A nanobody against a polyketide cyclase/dehydrase/lipid transport protein

The target was a protein annotated as a polyketide cyclase/dehydrase/lipid transport protein, or possibly one domain of it, and the binder was a nanobody of 120 residues. Residues are numbered sequentially along each chain, not by an antibody scheme.

Target sequence: MTEQDFALRYDRWFLPFSVPLGLGPRRARIRLAAGALEVRMGWAFRARIPLDAIRTAAPAPGRVTGWGVHGFAGDWLVNGSARGLVRLEVDPAASARMMGIPVPLRRLRLSVTDPAAFVAAVRSVA

Starting nanobody: QVQLQESGGGLVQPGGSLRLSCAASGLTSSIYAMSWYRQAPGKERELVATTFSIGGSTQYADSVKGRFTISRDNAKNTVSLQMNSLKPEDTAVYYCNLFELIGPWLYPYWGQGTQVTVSS

Modelled complex:
């Protein structure tokens, strides 16, 4: 089994705001391992997504209205950047935690430093 | 809607001073930080100075340390930038920026900008 780590993308101007909140890159993780995709942004978001639940993975360029963790009704955005956005569709819904509270996860957008490599890696194992 | 109104820009000779001001209205949540950015023609927008709401800490770009001072009036939700010893390279449009914080989500708001021109 091969573990692969990917970096959550952070805009340079956003870094000094993310670190004091505990949401900076050293407390972030995107890891493909052991039949699951693990996603974490500091204290605010944590998810373990079974690979067999990932239906699609694709680049999803578009505008974002803010930075950090935002979501509603199973649709979550976890970003440090407006660039490098990828979208995952998850069925059945995975379990995630937002600020420690269990929430369903059906669609996830992430800002990723290397979105093409990430999408290729997820597609190869899902 | 959060609105930011900048004022205080203008034309000044090298070595002169200007004071920029920015008033925030329409806030729906807590202010995390207020900042000044600037953008010179042909260059990317750069952070000049930031003041954080918690603890009142400040940060400055190296190019302005010792010359510029950011200050905040919490009662008025106003941030100011005192700019001393101005140089031609300080010429730029200066933008007020504010982050509202809702849980783990930061919402940035921008002013329309005020022109600062330093020319002899």
């Amino acid at each position: 089994m091969t573990e692969q780590d990917f970096a959550l993308r952070y805009d340079r101007w956003f870094l000094p705001f993310s670190v004091p909140l505990g949401l900076g890159p050293r407390r972030a993780r995107i890891r493909l391992a052991a039949g699951a995709l693990e996603v974490r942004m500091g204290w605010a978001f944590r998810a373990r997504i079974p690979l067999d639940a990932i239906r699609t993975a694709a680049p999803a360029p578009g505008r974002v209205t803010g930075w950090g963790v935002h979501g509603f009704a199973g649709d979550w955005l976890v970003n440090g950047s407006a660039r490098g956005l990828v979208r995952l569709e998850v069925d059945p819904a995975a379990s995630a935690r937002m600020m420690g509270i269990p929430v369903p996860l059906r669609r996830l957008r992430l800002s990723v430093t290397d979105p093409a490599a990430f999408v290729a890696a997820v597609r190869s194992v899902a | 809607q959060v609105q930011l109104q900048e004022s205080g820009g203008g034309l000044v000779q090298p070595g002169g001073s200007l004071r920029l001001s920015c008033a925030a209205s329409g806030l729906t949540s807590s202010i995390y930080a207020m900042s000044w950015y600037r953008q010179a023609p042909g260059k990317e927008r750069e952070l000049v100075a930031t003041t954080f709401s918690i603890g009142g800490s400040t940060q400055y770009a190296d190019s302005v340390k010792g010359r510029f001072t950011i200050s905040r009036d919490n009662a008025k939700n106003t941030v100011s930038l005192q700019m001393n010893s101005l140089k031609p390279e300080d010429t730029a449009v200066y933008y007020c920026n504010l982050f509202e914080l809702i849980g783990p989500w930061l919402y940035p708001y921008w002013g329309q900008g005020t022109q600062v021109t330093v020319s002899s």

The site on the target was largely hydrophobic and rich in aromatic side chains. Its helical part included Trp13, Phe14, Phe17 and Leu21. Strands contributed Ala44, Val69, His70 and Leu77, while loops supplied Leu23, Trp43, Met99 and the stretch from Thr65 to Gly68. All structures, and every verdict on whether a change helped binding, harmed it or left it alone, came from computation rather than measurement.

In the starting model, the binder's Tyr32 and Ala33 in CDR1, Thr50 and Phe52 in CDR2, and Phe99 in CDR3 gathered around the target's Phe17. Further along CDR3, the backbones of Pro104 and Leu106 formed hydrogen bonds with those of the target's Val69 and Trp67, respectively. Each mutant carried one change to the binder and was compared with the current lead, the best design up to that point.

With p.Ala33Phe, in CDR1, computed binding went down. The alanine had rested against the target's Phe17, whereas the mutant could not be placed on the target with confidence. Since several binder residues already surrounded Phe17, there was probably room here for a methyl group but not for another ring. The starting design remained the lead.

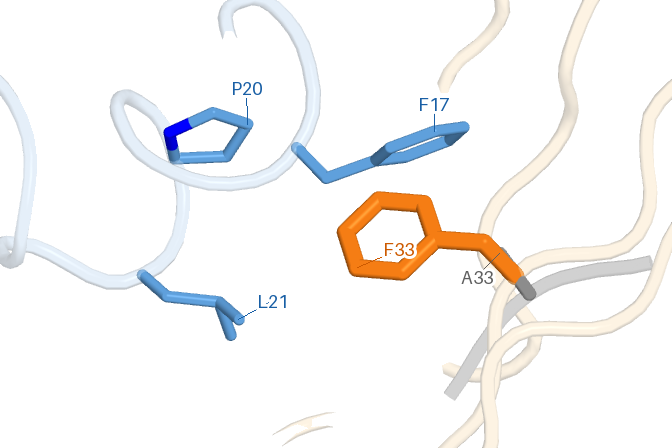
The p.Ala33Phe change near the target's Phe17, Pro20 and Leu21, with the old side chain in gray, the new one in orange and target residues in blue. Here and below, any dashes link polar atoms that lie close in one sampled model; a bond that most other predictions lack is treated as absent in the text.

The CDR3 change p.Pro104Ala improved predicted binding. Proline had touched the target's Trp43, Ala44, Val69, Met98 and Met99. Alanine kept only the packing against Trp43 and the backbone hydrogen bond to Val69, so the gain did not come from wider contact at this position. Removing the proline ring may have let the loop settle more comfortably against the target's backbone. This mutant became the current lead.

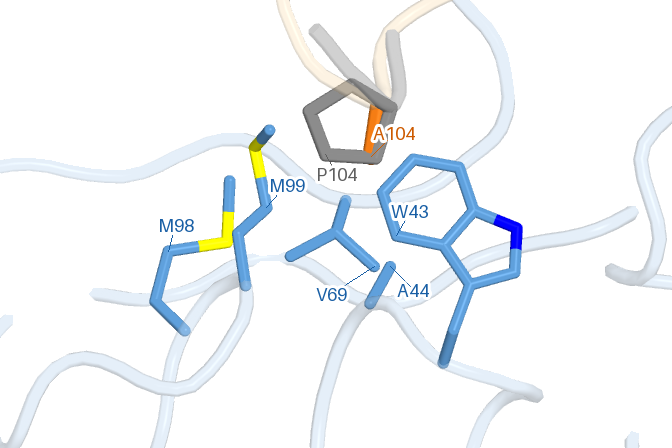
The p.Pro104Ala change beside the target's Trp43, Ala44, Val69, Met98 and Met99.

Predicted affinity rose with p.Tyr107Ser, also in CDR3. The tyrosine had leaned on the target's Thr65, while serine only grazed Thr65 and Gly66. A small polar side chain may suit this loop better than a large ring, which would find little hydrophobic surface on a threonine and a glycine, although the contacts alone did not explain the gain. Ser107 was carried forward together with Ala104.

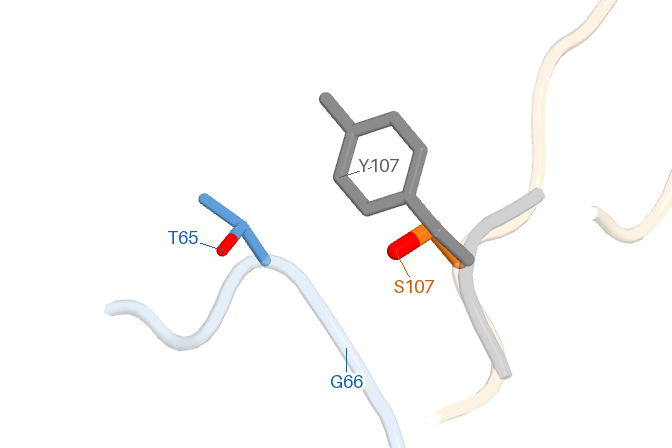
The p.Tyr107Ser change next to the target's Thr65 and Gly66.

Predicted binding was essentially unchanged by p.Phe99Met, near the start of CDR3. In the current lead, the binder's Phe99 lay against the target's Trp13, Phe14 and Phe17, and methionine reached the same residues. A flexible, sulfur-containing chain could apparently stand in for the ring, which suggested that hydrophobic contact mattered more here than aromatic stacking. The lead kept its phenylalanine.

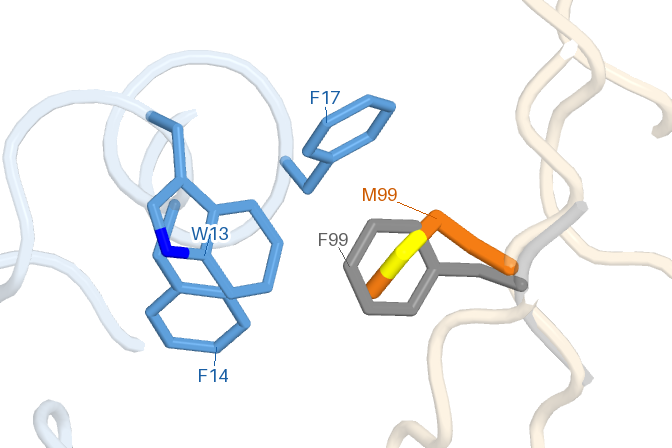
The p.Phe99Met change among the target's Trp13, Phe14 and Phe17.

The CDR3 mutant p.Gly103Phe performed about as well as the current lead in silico. Glycine had been in faint contact with the target's Trp43 and Met99, and the new ring settled against that methionine. Such a pairing is chemically reasonable, but it brought no evident benefit, perhaps because the position lay at the margin of the interface. The change was not retained.

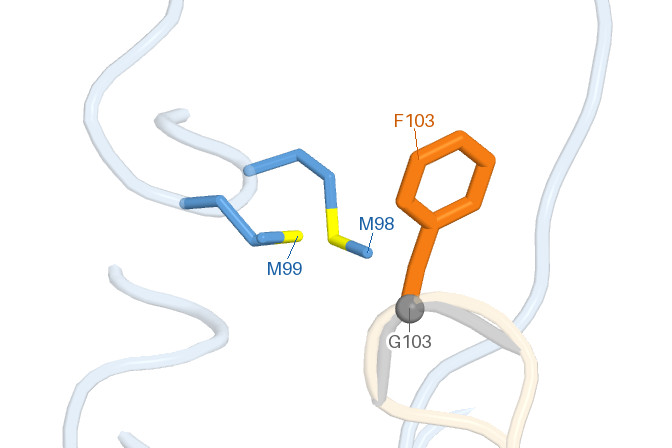
The p.Gly103Phe change near the target's Met98 and Met99.

Computed binding went up with p.Phe99Leu in CDR3. Leucine kept the contacts with the target's Trp13 and Phe17 but gave up the one with Phe14, and the binder's Phe52 lost its contact with the target's Pro20. As the interface gained no new partner, the likelier explanation was shape: a compact, branched side chain may fit between the target's rings more easily than a rigid, flat one. Leu99 entered the lead.

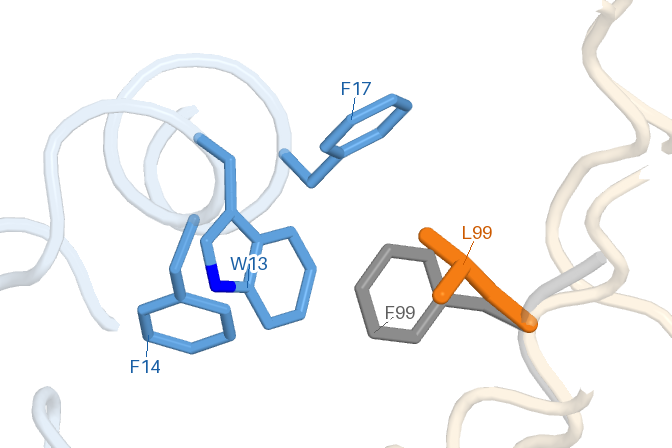
The p.Phe99Leu change with the target's Trp13, Phe14 and Phe17.

At the same position, p.Leu99Ala made predicted affinity fall sharply. Alanine still touched the target's Phe17 but no longer reached Trp13. The surroundings rearranged as well: the binder's Tyr37 met Trp13, and its Leu106 picked up Trp13 and Phe17 while leaving Leu21. These shifts looked like an inadequate attempt to fill the space that leucine had vacated, and they showed that new contacts need not mean a better interface. Leucine stayed.

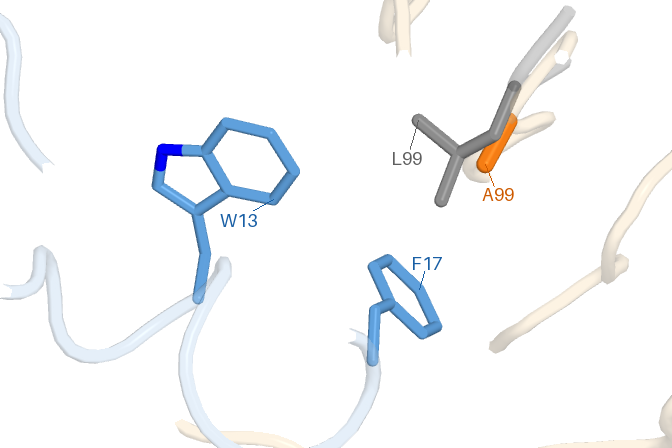
The p.Leu99Ala change facing the target's Trp13 and Phe17.

In CDR1, p.Tyr32Lys was computed to be strongly unfavorable. Tyrosine had both packed against the target's Phe17 and Leu21 and formed a hydrogen bond to the backbone of Phe17. Lysine made no lasting contact with the target, and a new contact between the binder's Ala104 and the target's Met99 did not compensate. A flexible, charged chain was presumably a poor replacement for a ring lying on a nonpolar helix surface. The lead was unaltered.

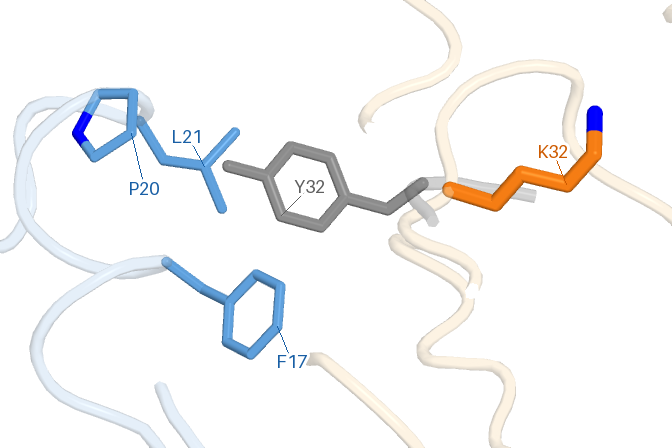
The p.Tyr32Lys change beside the target's Phe17, Pro20 and Leu21.

The mutant p.Tyr32Pro underperformed the current lead by a wide margin in silico. Proline retained contact with the target's Leu21 but lost both the packing and the hydrogen bond at Phe17, and the binder's Leu101 also slipped off Leu21. Taken with the lysine result, this suggested that the position needed tyrosine's hold on Phe17, although neither mutant separated the role of the ring from that of the hydroxyl. Tyr32 was kept.

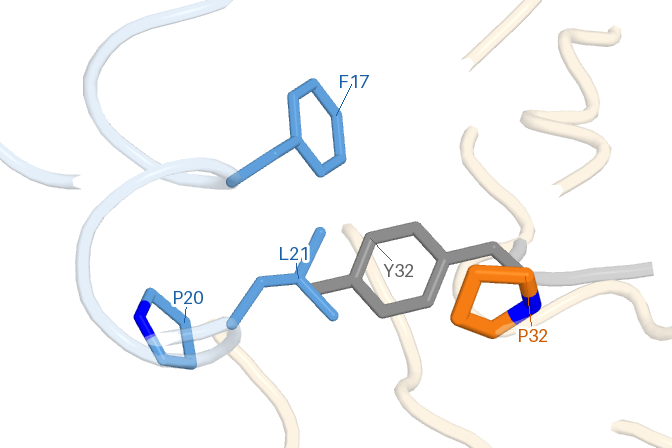
The p.Tyr32Pro change with the target's Phe17, Pro20 and Leu21.

Predicted binding was greatly reduced by p.Leu106Glu in CDR3. Leucine had sat against the target's Phe14 and Leu21 while its backbone bonded to Trp67. No reliable binding arrangement emerged for the mutant, so its contacts could not be described. In the lead's geometry, glutamate would have placed a carboxylate among nonpolar groups, probably shedding water without finding a partner for its charge. The change was discarded.

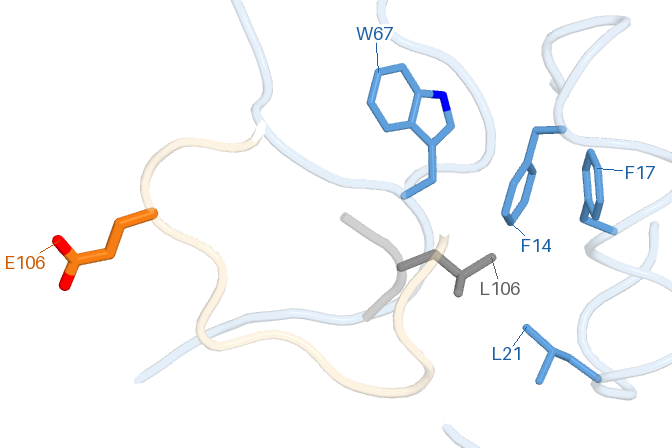
The p.Leu106Glu mutant laid onto the earlier design's pose, with the target's Phe14, Phe17, Leu21 and Trp67.

The change p.Leu106Phe was computed to be favorable. Phenylalanine preserved the contacts with the target's Phe14 and Leu21 and the backbone hydrogen bond to Trp67, and it added packing against Leu23 and Trp67. The binder's Leu101 loosened its contact with Leu21, but this did not cancel the gain. The pocket appeared to be hydrophobic and roomier than leucine could fill, a reading that also fitted its rejection of glutamate. Phe106 joined Leu99, Ala104 and Ser107 in the current lead.

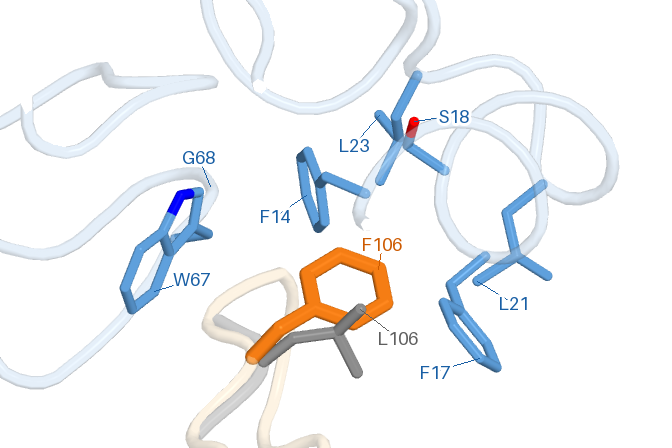
The p.Leu106Phe change surrounded by the target's Phe14, Phe17, Ser18, Leu21, Leu23, Trp67 and Gly68.

On this background, p.Leu99Met in CDR3 lowered predicted affinity. Methionine touched the target's Trp13 and Phe17 just as leucine had, but the binder's Thr50 lost its contact with Phe17. The unbranched, more mobile chain may have supported the cluster around Phe17 less well. This agreed with the earlier comparisons, in which methionine had only matched phenylalanine while leucine had surpassed it. The lead retained Leu99.

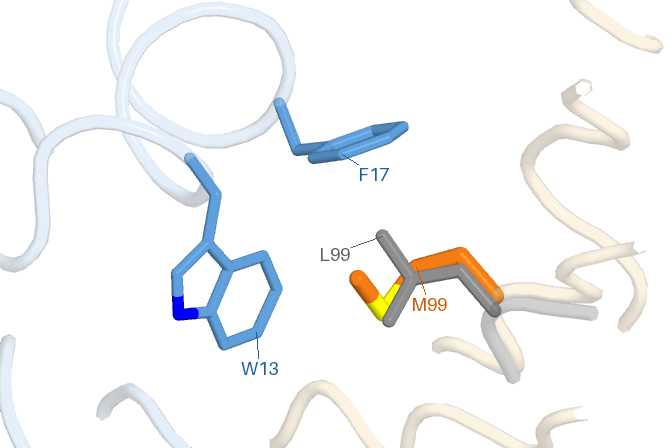
The p.Leu99Met change against the target's Trp13 and Phe17.

Computed binding went down with p.Glu100Leu, at the next position in CDR3. Neither glutamate nor leucine made persistent contact with the target, so the interface contacts offered no explanation. The glutamate may have helped the loop keep its shape, or simply suited a solvent-facing position better than a hydrophobic residue did. Glu100 remained in place.

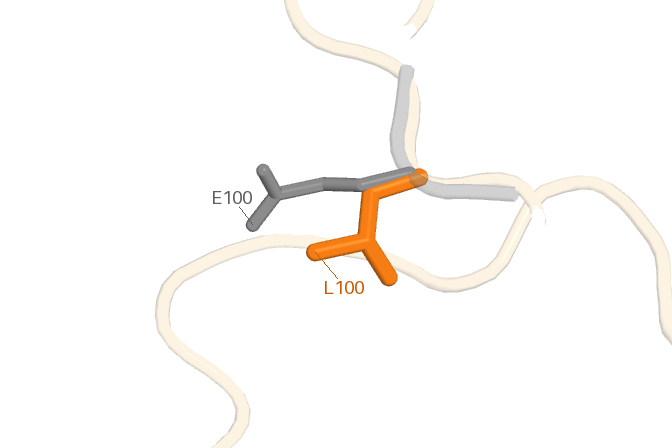
The p.Glu100Leu change, with no target residue close enough to be drawn.

With p.Ser30Asn, in CDR1, predicted binding stayed about level. Neither side chain engaged the target in a sustained way, and although the binder's Pro108 lost contact with the target's Trp13, the overall result hardly moved. Exchanging one small polar residue for another away from the contact surface appeared to matter little. The lead kept its serine.

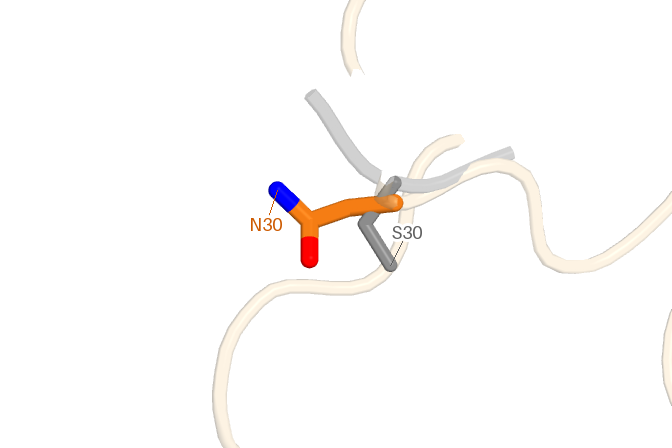
The p.Ser30Asn change, with no target residue near enough to appear.

Predicted affinity fell steeply with the CDR3 change p.Leu99Tyr. Tyrosine held on to the target's Phe17 but lost Trp13, as alanine had done. Because phenylalanine had been accommodated in an earlier lead, the ring alone was probably not the whole problem; the hydroxyl may have added length and polarity that this nonpolar space could not accept. Both substitutions that lost Trp13 from this position had thus fared very poorly, and Leu99 was retained.

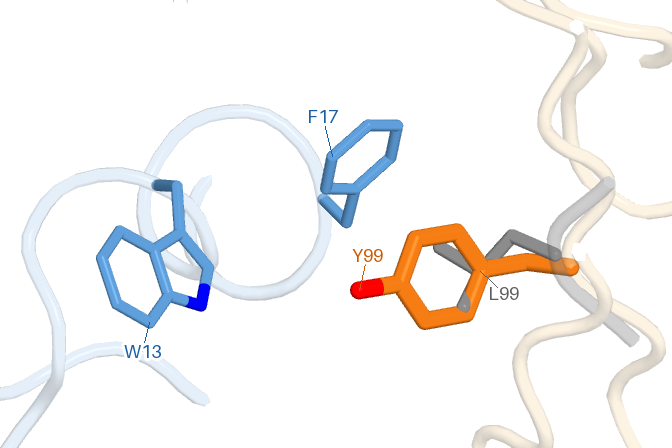
The p.Leu99Tyr change near the target's Trp13 and Phe17.

The CDR3 mutant p.Leu101Pro underperformed severely in silico. In the current lead, Leu101 only brushed the target's Leu21, yet with proline there the complex could no longer be modelled with confidence. Losing so light a contact seemed insufficient to account for this. Proline restricts the backbone and removes its amide hydrogen, and it may have distorted the loop that presented the binder's Ala104, Trp105 and Phe106. The change was not adopted.

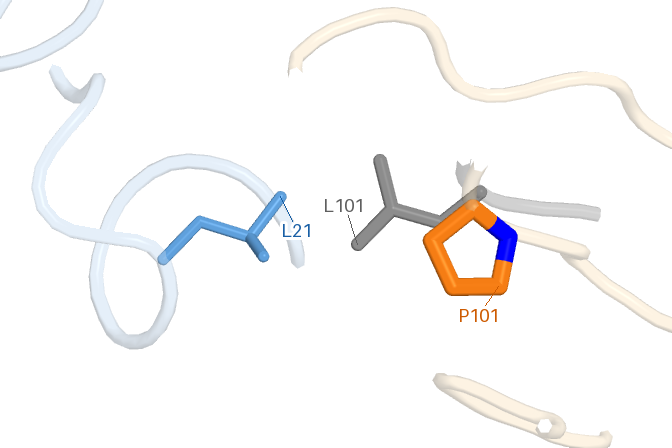
The p.Leu101Pro change next to the target's Leu21.

The change p.Gly103Ala, in CDR3, made no appreciable difference to computed binding. Glycine had skimmed the target's Trp43 and Met99, and alanine lay just as lightly against these residues and Met98. With phenylalanine also having been neutral, the position appeared to tolerate nonpolar side chains of very different size without rewarding them. Glycine stayed in the lead.

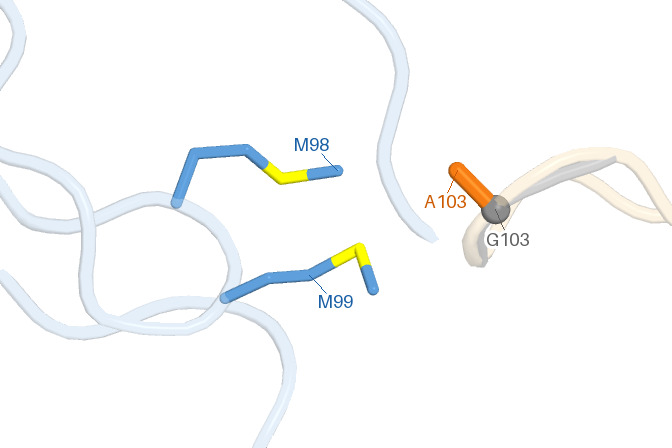
The p.Gly103Ala change close to the target's Met98 and Met99.

The best design overall was p.Phe99Leu+p.Pro104Ala+p.Tyr107Ser+p.Leu106Phe, with all of its changes in CDR3. Its predicted binding was far better than that of the starting nanobody, and its interface was modelled with confidence.

Final nanobody: QVQLQESGGGLVQPGGSLRLSCAASGLTSSIYAMSWYRQAPGKERELVATTFSIGGSTQYADSVKGRFTISRDNAKNTVSLQMNSLKPEDTAVYYCNLLELIGAWFSPYWGQGTQVTVSS

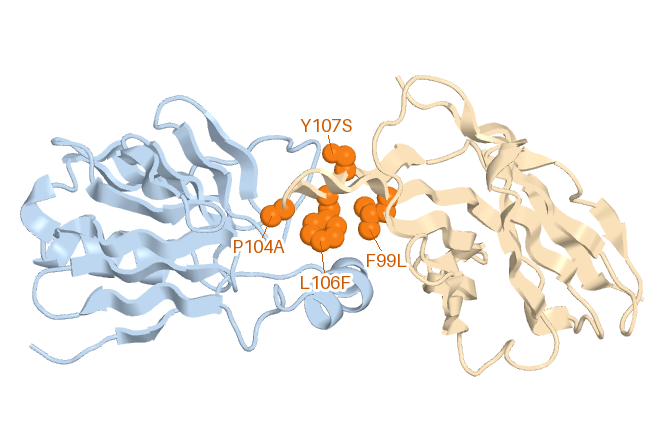
The whole final complex, with the target in pale blue, the binder in pale orange and the side chains that differ from the start as orange spheres.

For this target, the predictions favored a binder that enclosed the helical residue Phe17 and laid CDR3 along the backbone from Trp67 to Val69. Around Phe17, they favored tyrosine at binder position 32, for its packing and hydrogen bond, a small residue at 33, and a medium-sized, branched hydrophobe at 99 that also reached the target's Trp13. Binder position 106 did best with phenylalanine, set among the target's Phe14, Leu21, Leu23 and Trp67. Alanine at 104, which preserved the backbone bond to the target's Val69, and serine at 107 were preferred to the larger residues they replaced. The binder's Thr50, Phe52, Trp105 and Pro108 also carried the modelled interface, with Trp105 spreading over the target's Gly66 to His70 and Leu77, but their preferences went untested.

Binder positions 30 and 103 were indifferent to the changes tried. The predictions argued against a bulky ring at 33, lysine or proline at 32, a very small or hydroxyl-bearing residue at 99, a negative charge at 106, proline at 101, and leucine in place of Glu100. On the whole, they favored matching the size and shape of each side chain to its place on the target over simply adding hydrophobic bulk.